The target was thioredoxin from Fusobacterium.

Target sequence: MSSLINLNEITFKEEVINNKGIVIVDFWAEWCGPCKVLAPILEEISEEGKVKIYKVNVDENPSLAGQFGIKSIPTMVVFENGIRVDQVVGLRPKEEIKEKLAAY

Starting minibinder: ELVFTFESKELAREFAQKTQEEYQDLEINGASLWLVIELKKDKDGKYNVDISFFIFGDISKLSKSELKEFEKAAEENKKRFKKLYKKFQ

Backbone model:
């Protein structure tokens, strides 16, 4: 079980859109094998304390996934001060994800 | 959906932040008008601020009149953002 918090439409607004900092949202589903491989990587990055990382289950939140144009999973969307500034599609090594985040 | 284009990433970011600060929200019966902003670099090297409005929440409780209020609010915000954009030119 992931220690990262799953969001819904209500908590997404407060935790992501209204967040002043850097937030990563991992769009995932139970049927997604690569998503399960990504989860512990994101937990390690979250423990380093530099970014907030949340999850959105696309089966439980199809409208939210649709509004952000999520076409495949896993997809990580990067928000800076509530503004979508980047995304990472698919499973990636921890160091590649960290390198992308270093620019923020 | 509105798209605003800038030559500079810094100006695009500043504009995007200003739209978050200046937009007028609307909440009726647990549904709210959401401003969703995306900052993208296009193929020509320019920076786009894509702005979309969505109604989030339980829309099944909204009357036709209340849905029109959300449409009106979105249109008023679009006018506000177009005026703001001229100041960044």
């Amino acid at each position: 079980m992931s220690s990262l918090i799953n969001l819904n439409e209500i908590t997404f607004k407060e935790e992501v859109i209204n967040n002043k900092g850097i937030v990563i949202v991992d769009f995932w589903a139970e049927w997604c094998g690569p998503c399960k491989v990504l989860a512990p990587i994101l937990e390690e990055i979250s423990e380093e304390g530099k970014v907030k990382i949340y999850k959105v289950n696309v089966d439980e939140n199809p409208s939210l996934a649709g509004q952000f144009g999520i076409k495949s999973i896993p997809t990580m969307v990067v928000f800076e001060n509530g503004i979508r500034v980047d995304q990472v599609v698919g499973l990636r090594p921890k160091e590649e994800i960290k390198e992308k985040l270093a620019a923020y | 959906e509105l798209v605003f284009t800038f030559e500079s990433k810094e100006l695009a970011r500043e504009f995007a932040q200003k739209t978050q600060e200046e937009y007028q929200d609307l909440e009726i019966n647990g549904a709210s008008l959401w401003l969703v902003i995306e900052l993208k670099k296009d193929k020509d090297g320019k920076y786009n601020v894509d702005i979309s409005f969505f109604i989030f929440g339980d829309i099944s409780k909204l009357s036709k009149s209340e849905l029109k209020e959300f449409e009106k609010a979105a249109e008023e915000n679009k006018k506000r953002f177009k005026k703001l954009y001229k100041k960044f030119q």

All structures and outcomes described here were predicted computationally, and none was measured experimentally.

The first round made Trp34→Met, in strand 3 of the binder. The starting design had no reliable docked position, so the tryptophan had no assignable contacts. Predicted affinity increased, and this variant became the incumbent, the design on which further edits were built. Met34 only grazed target Ile17 and Gln67. A slimmer, more flexible side chain may have let the strand settle against the target.

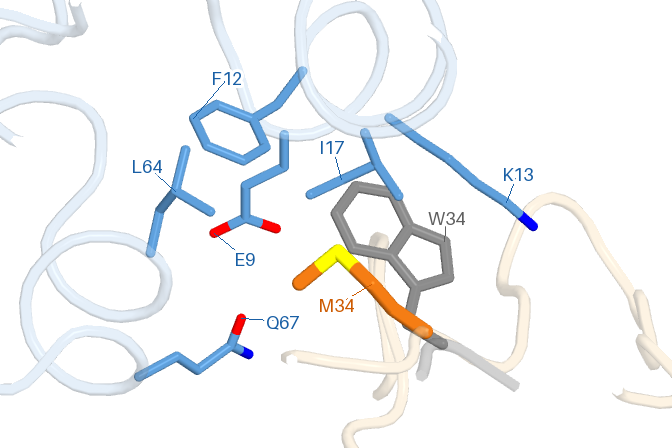
Trp34→Met, with the old side chain gray, the new one orange and target residues, including Lys13, Ile17 and Gln67, blue. The close-ups each come from a single predicted structure, whose polar contacts are dashed; a bond that most other predictions lack is treated as absent in the text.

Round two tried Ile37→Leu on the same strand, where the isoleucine lay against target Ile83 and shared a backbone hydrogen bond with target Arg84. Predicted affinity was essentially unchanged, and the incumbent stayed. Leucine preserved both interactions, while binder Gln20 switched its hydrogen bond from the backbone of target Ile17 to that of Asn81.

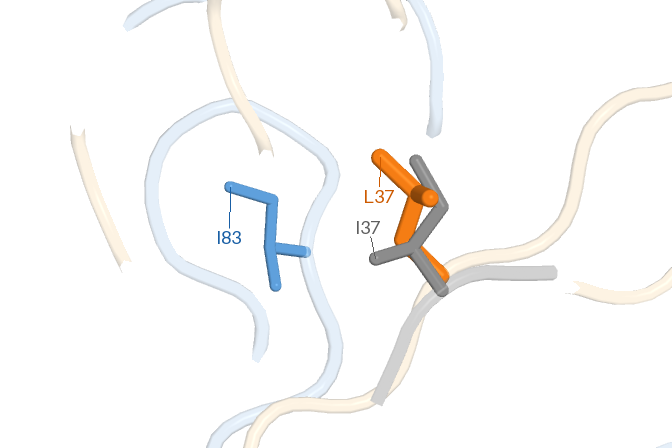
Ile37→Leu beside target Ile83.

In helix 1, Gln20→Lys replaced a glutamine that bonded to the backbone of target Ile17 and rested on Gly82. The edit increased predicted affinity and was kept. Lys20 bonded to the backbones of target Ile17 and Asn81 and leaned on Ile83, although binder Phe56 lost touch with target Phe12. The lysine's reach and its ammonium group probably suited it to bridging those carbonyls.

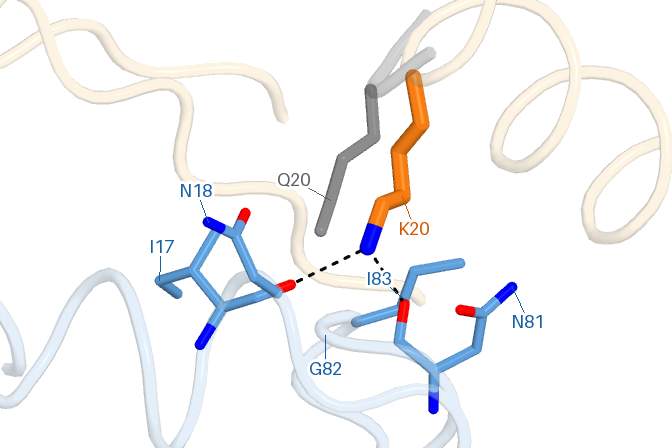
Gln20→Lys with target Ile17, Asn18, Asn81, Gly82 and Ile83.

Round four combined Leu35→Tyr/Phe54→His. Leu35 had just brushed target Ile17, and Phe54, in strand 4, packed against target Gln67. Predicted affinity decreased, so both edits were dropped. His54 still met Gln67, but Tyr35 found no lasting partner, and binder Lys20 lost its bond to the backbone of target Asn81. Either substitution could have been responsible.

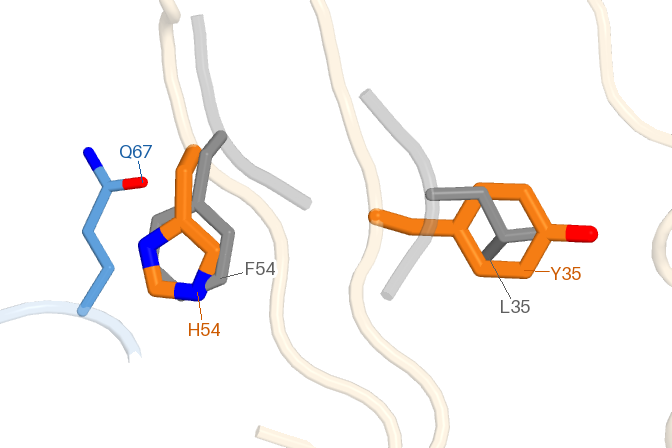
Leu35→Tyr/Phe54→His with target Gln67.

Next came Met34→Asp/Ile37→Trp. By now Met34 lay against target Lys13 and Ile17, while Ile37 still engaged target Ile83 and Arg84. The pair lowered predicted affinity and was discarded. Asp34 traded its packing for a salt bridge to Lys13, and Trp37 kept the isoleucine's contacts. Elsewhere, binder Lys20 let go of target Asn81 and Ile83, and binder Gly57 lost its backbone bond to target Glu9. Lost nonpolar packing, the indole's bulk or both may have unsettled the interface.

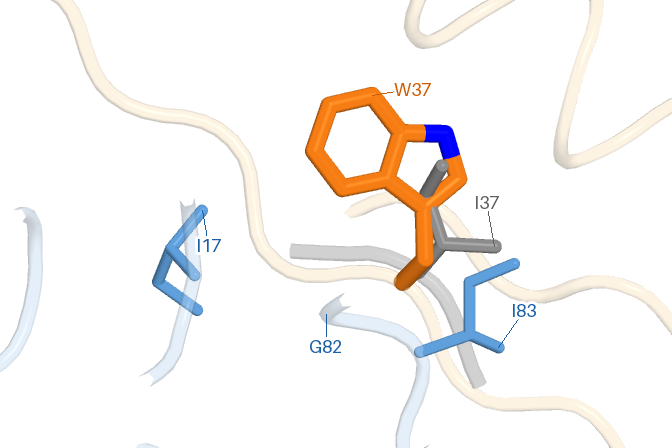
Ile37→Trp with target Ile17, Gly82 and Ile83.

Round six revisited Ile37→Leu, at the contact with target Ile83 and Arg84, now with Lys20 in the binder. Again predicted affinity held level, and the edit was not retained. Leucine reproduced the isoleucine's interactions, as might be expected of an isomer, though Lys20 slipped off Ile83.

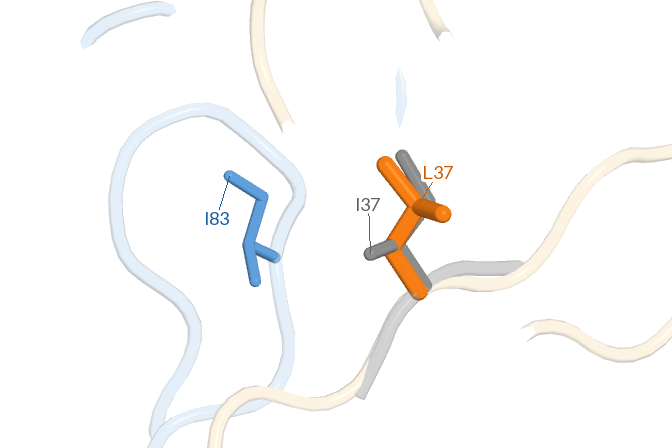
Ile37→Leu next to target Ile83.

Glu38→Asp shortened a strand 3 side chain that both packed against target Arg84 and formed a salt bridge with it. There was no appreciable change in predicted affinity, and Glu38 stayed. Aspartate maintained the packing and the bridge, suggesting that the arginine could accommodate an acid of either length.

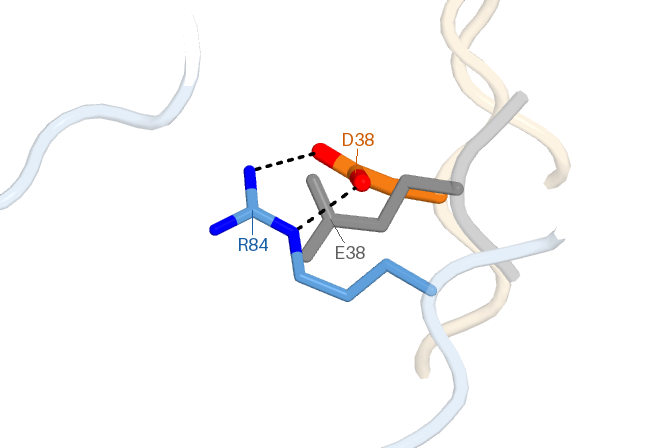
Glu38→Asp with target Arg84.

One residue along, Leu39→Trp altered a position that bonded to target Arg84 backbone to backbone. Predicted affinity fell, leaving the incumbent in place. Trp39 kept that bond and added packing on target Val85, and binder Phe56 picked up target Phe12 and Lys13. These added contacts did not explain the decrease.

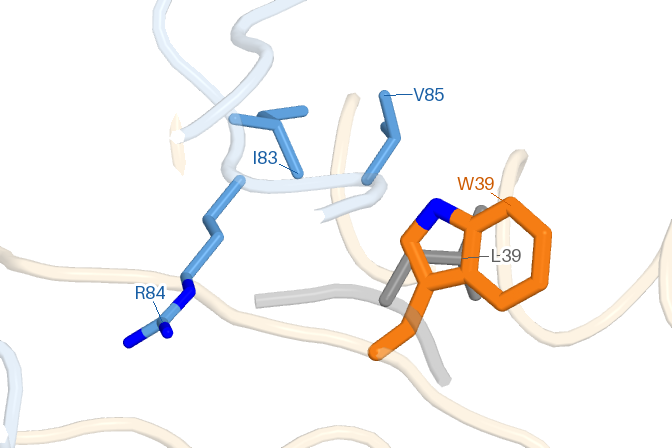
Leu39→Trp with target Ile83, Arg84 and Val85.

Round nine made Arg13→Glu/Leu39→Pro. Arg13, in helix 1, had a salt bridge to target Glu80, and Leu39 had its backbone bond to target Arg84. Predicted affinity came out about the same, and neither edit was adopted. Glu13 had no stable partner, and Pro39, which lacks an amide hydrogen, lost the bond and lay on target Ile83. Binder Lys20 and Gly57 also lost bonds, to target Asn81 and Glu9. New packing may have compensated, as binder Gln17, Met34 and Phe56 reached target Ile83, Phe68 and Phe12, respectively.

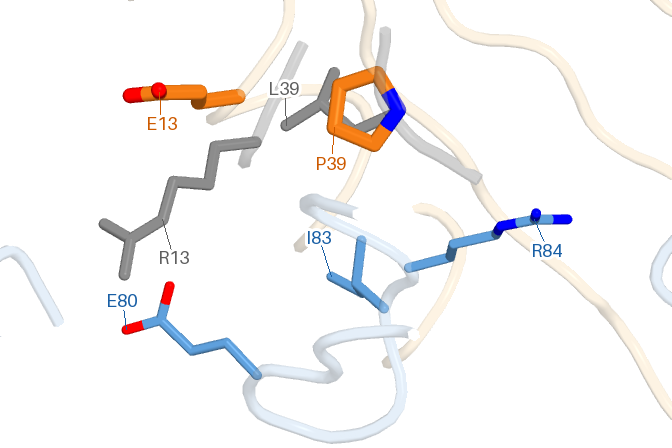
Arg13→Glu/Leu39→Pro with target Glu80, Ile83 and Arg84.

Arg13→His then changed only the salt-bridge partner of target Glu80. This left predicted affinity much as it was, and the arginine remained. His13 made a hydrogen bond to Glu80 instead, so a full positive charge seemed dispensable there.

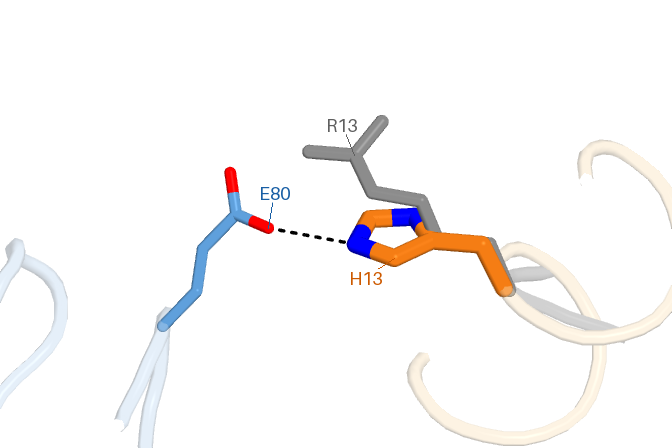
Arg13→His with target Glu80.

Arg13→Ala/Glu38→Lys replaced the residues that formed salt bridges with target Glu80 and Arg84, respectively. Predicted affinity decreased sharply, and the pair was rejected. Ala13 made no persistent contact, Lys38 put a positive charge against Arg84, and binder Lys20 came off target Ile83. Since position 13 had tolerated other changes, repulsion at 38 was the likelier cause, though that edit was never tested alone.

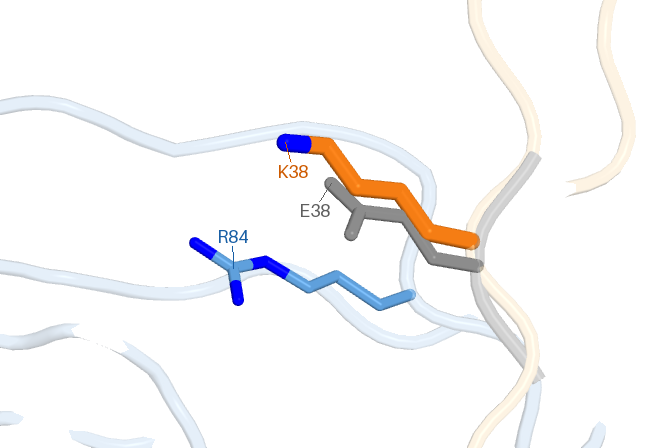
Glu38→Lys with target Arg84.

Round twelve introduced Gln17→Leu/Val36→Ile. Gln17, in helix 1, hydrogen-bonded to target Asn81, and Val36, in strand 3, sat against target Phe68. Predicted affinity rose, and both edits entered the incumbent. Leu17 packed against target Asn81 and Ile83, Ile36 stayed on Phe68, and binder Lys20 gained a further bond to Asn81. Burying more nonpolar surface plausibly helped, but the two edits' contributions could not be separated.

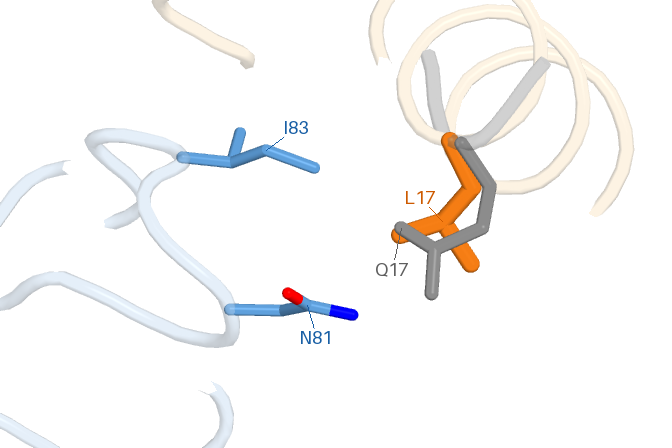
Gln17→Leu with target Asn81 and Ile83.

Lys20→Met followed, at the residue that bonded to target Ile17 and Asn81 and lay along Ile83. The result was a decrease in predicted affinity, so the lysine was retained. Met20 merely packed against target Ile17. Methionine has comparable reach but no side-chain donor, and together with the earlier glutamine it suggested that this site rewarded hydrogen bonds spanning Ile17 and Asn81.

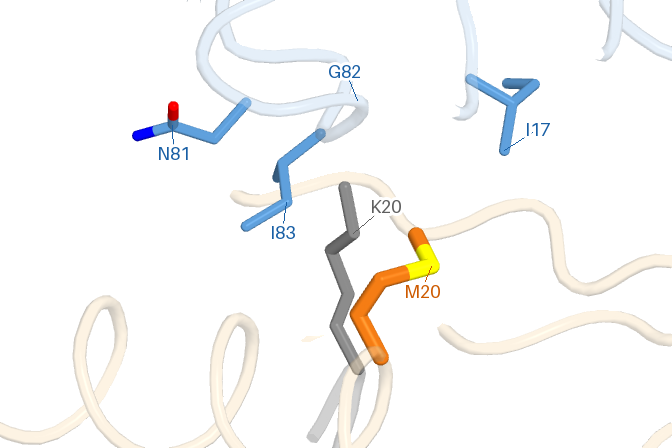
Lys20→Met with target Ile17, Asn81, Gly82 and Ile83.

Round fourteen paired Ile37→Leu/Phe56→Ile. Ile37 held its usual contacts with target Ile83 and Arg84, and Phe56, in strand 4, lay on target Glu9 and Leu64. Predicted affinity increased greatly, giving a new incumbent. Leu37 behaved as before, whereas Ile56 packed on target Glu9 and Lys13, and binder Phe54 gained target Ser63 and Leu64. Binder Lys20 gave up its extra bond to target Asn81. Because Ile37→Leu alone had twice been neutral in earlier designs, the smaller residue at 56 probably mattered more, perhaps by making room for Phe54, although a joint effect remained possible.

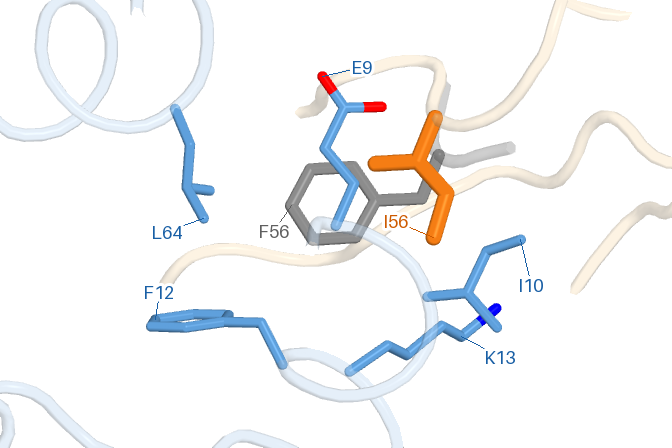
Phe56→Ile with target Glu9, Ile10, Phe12, Lys13 and Leu64.

In Ser52→Lys/Lys82→Ile, the strand 4 serine had only skimmed target Gln67, and the helix 2 lysine had no regular contact with the target. Predicted affinity hardly moved, and the incumbent stood. Lys52 bonded to the backbone of Gln67, but binder Ile36 lost its packing on that residue, possibly an even trade. Ile82 did not engage the target.

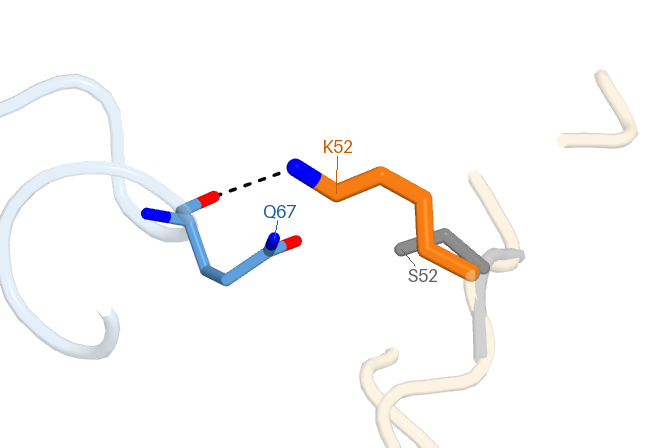
Ser52→Lys with target Gln67.

Asp58→Glu/Glu75→Arg changed a loop residue and a helix 2 residue, neither in sustained contact with the target. With predicted affinity about the same, these edits were left out. The replacements found no steady partners either, which presumably explained their lack of effect.

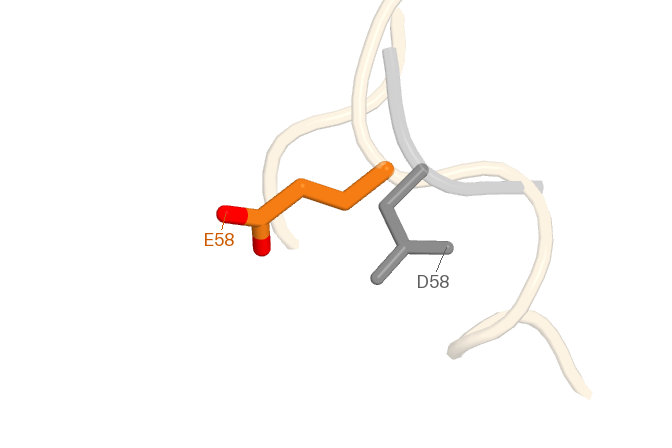
Asp58→Glu, with no target residue near enough to be drawn.

The best design was therefore the incumbent from round fourteen, carrying Gln17→Leu/Gln20→Lys/Trp34→Met/Val36→Ile/Ile37→Leu/Phe56→Ile. Its predicted affinity was far above that of the start, and its interface was modelled with confidence.

Final sequence: ELVFTFESKELAREFALKTKEEYQDLEINGASLMLILELKKDKDGKYNVDISFFIIGDISKLSKSELKEFEKAAEENKKRFKKLYKKFQ

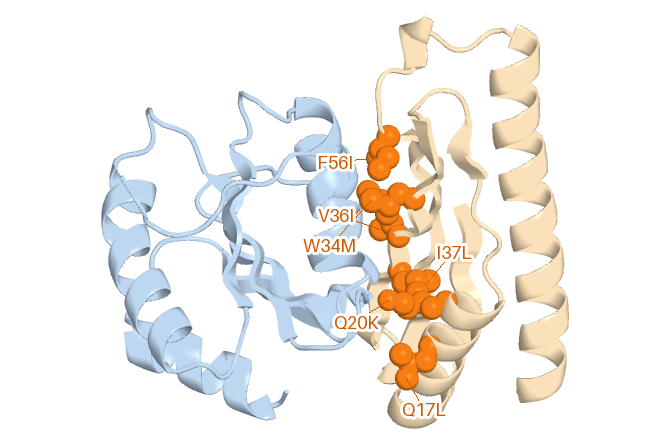
The final complex, with the target pale blue, the binder pale orange and side chains that differ from the start as orange spheres.

Overall, the predictions favored a binder whose strand 3 paired with the backbone of target Arg84 through positions 37 and 39, with an acid of either length at 38 facing the arginine's side chain. Leucine or isoleucine at 37 covered target Ile83, joined by leucine at 17, and lysine at 20 linked the backbones of target Ile17 and Asn81. Position 13 was more forgiving.

On the target's helices, the favored side chains were nonpolar and mostly moderate in size: binder Met34 against target Phe12, Lys13 and Ile17; binder Ile36 against target Gln67 and Phe68; binder Phe54 against target Ser63, Leu64 and Gln67; and binder Ile56 against target Glu9 and Lys13. The predictions disfavored tryptophan at binder positions 34 and 39 and the loss of a donor at 20. On the evidence of paired edits only, they also argued against Leu35→Tyr/Phe54→His, Met34→Asp/Ile37→Trp and, most strongly, a positive charge facing target Arg84.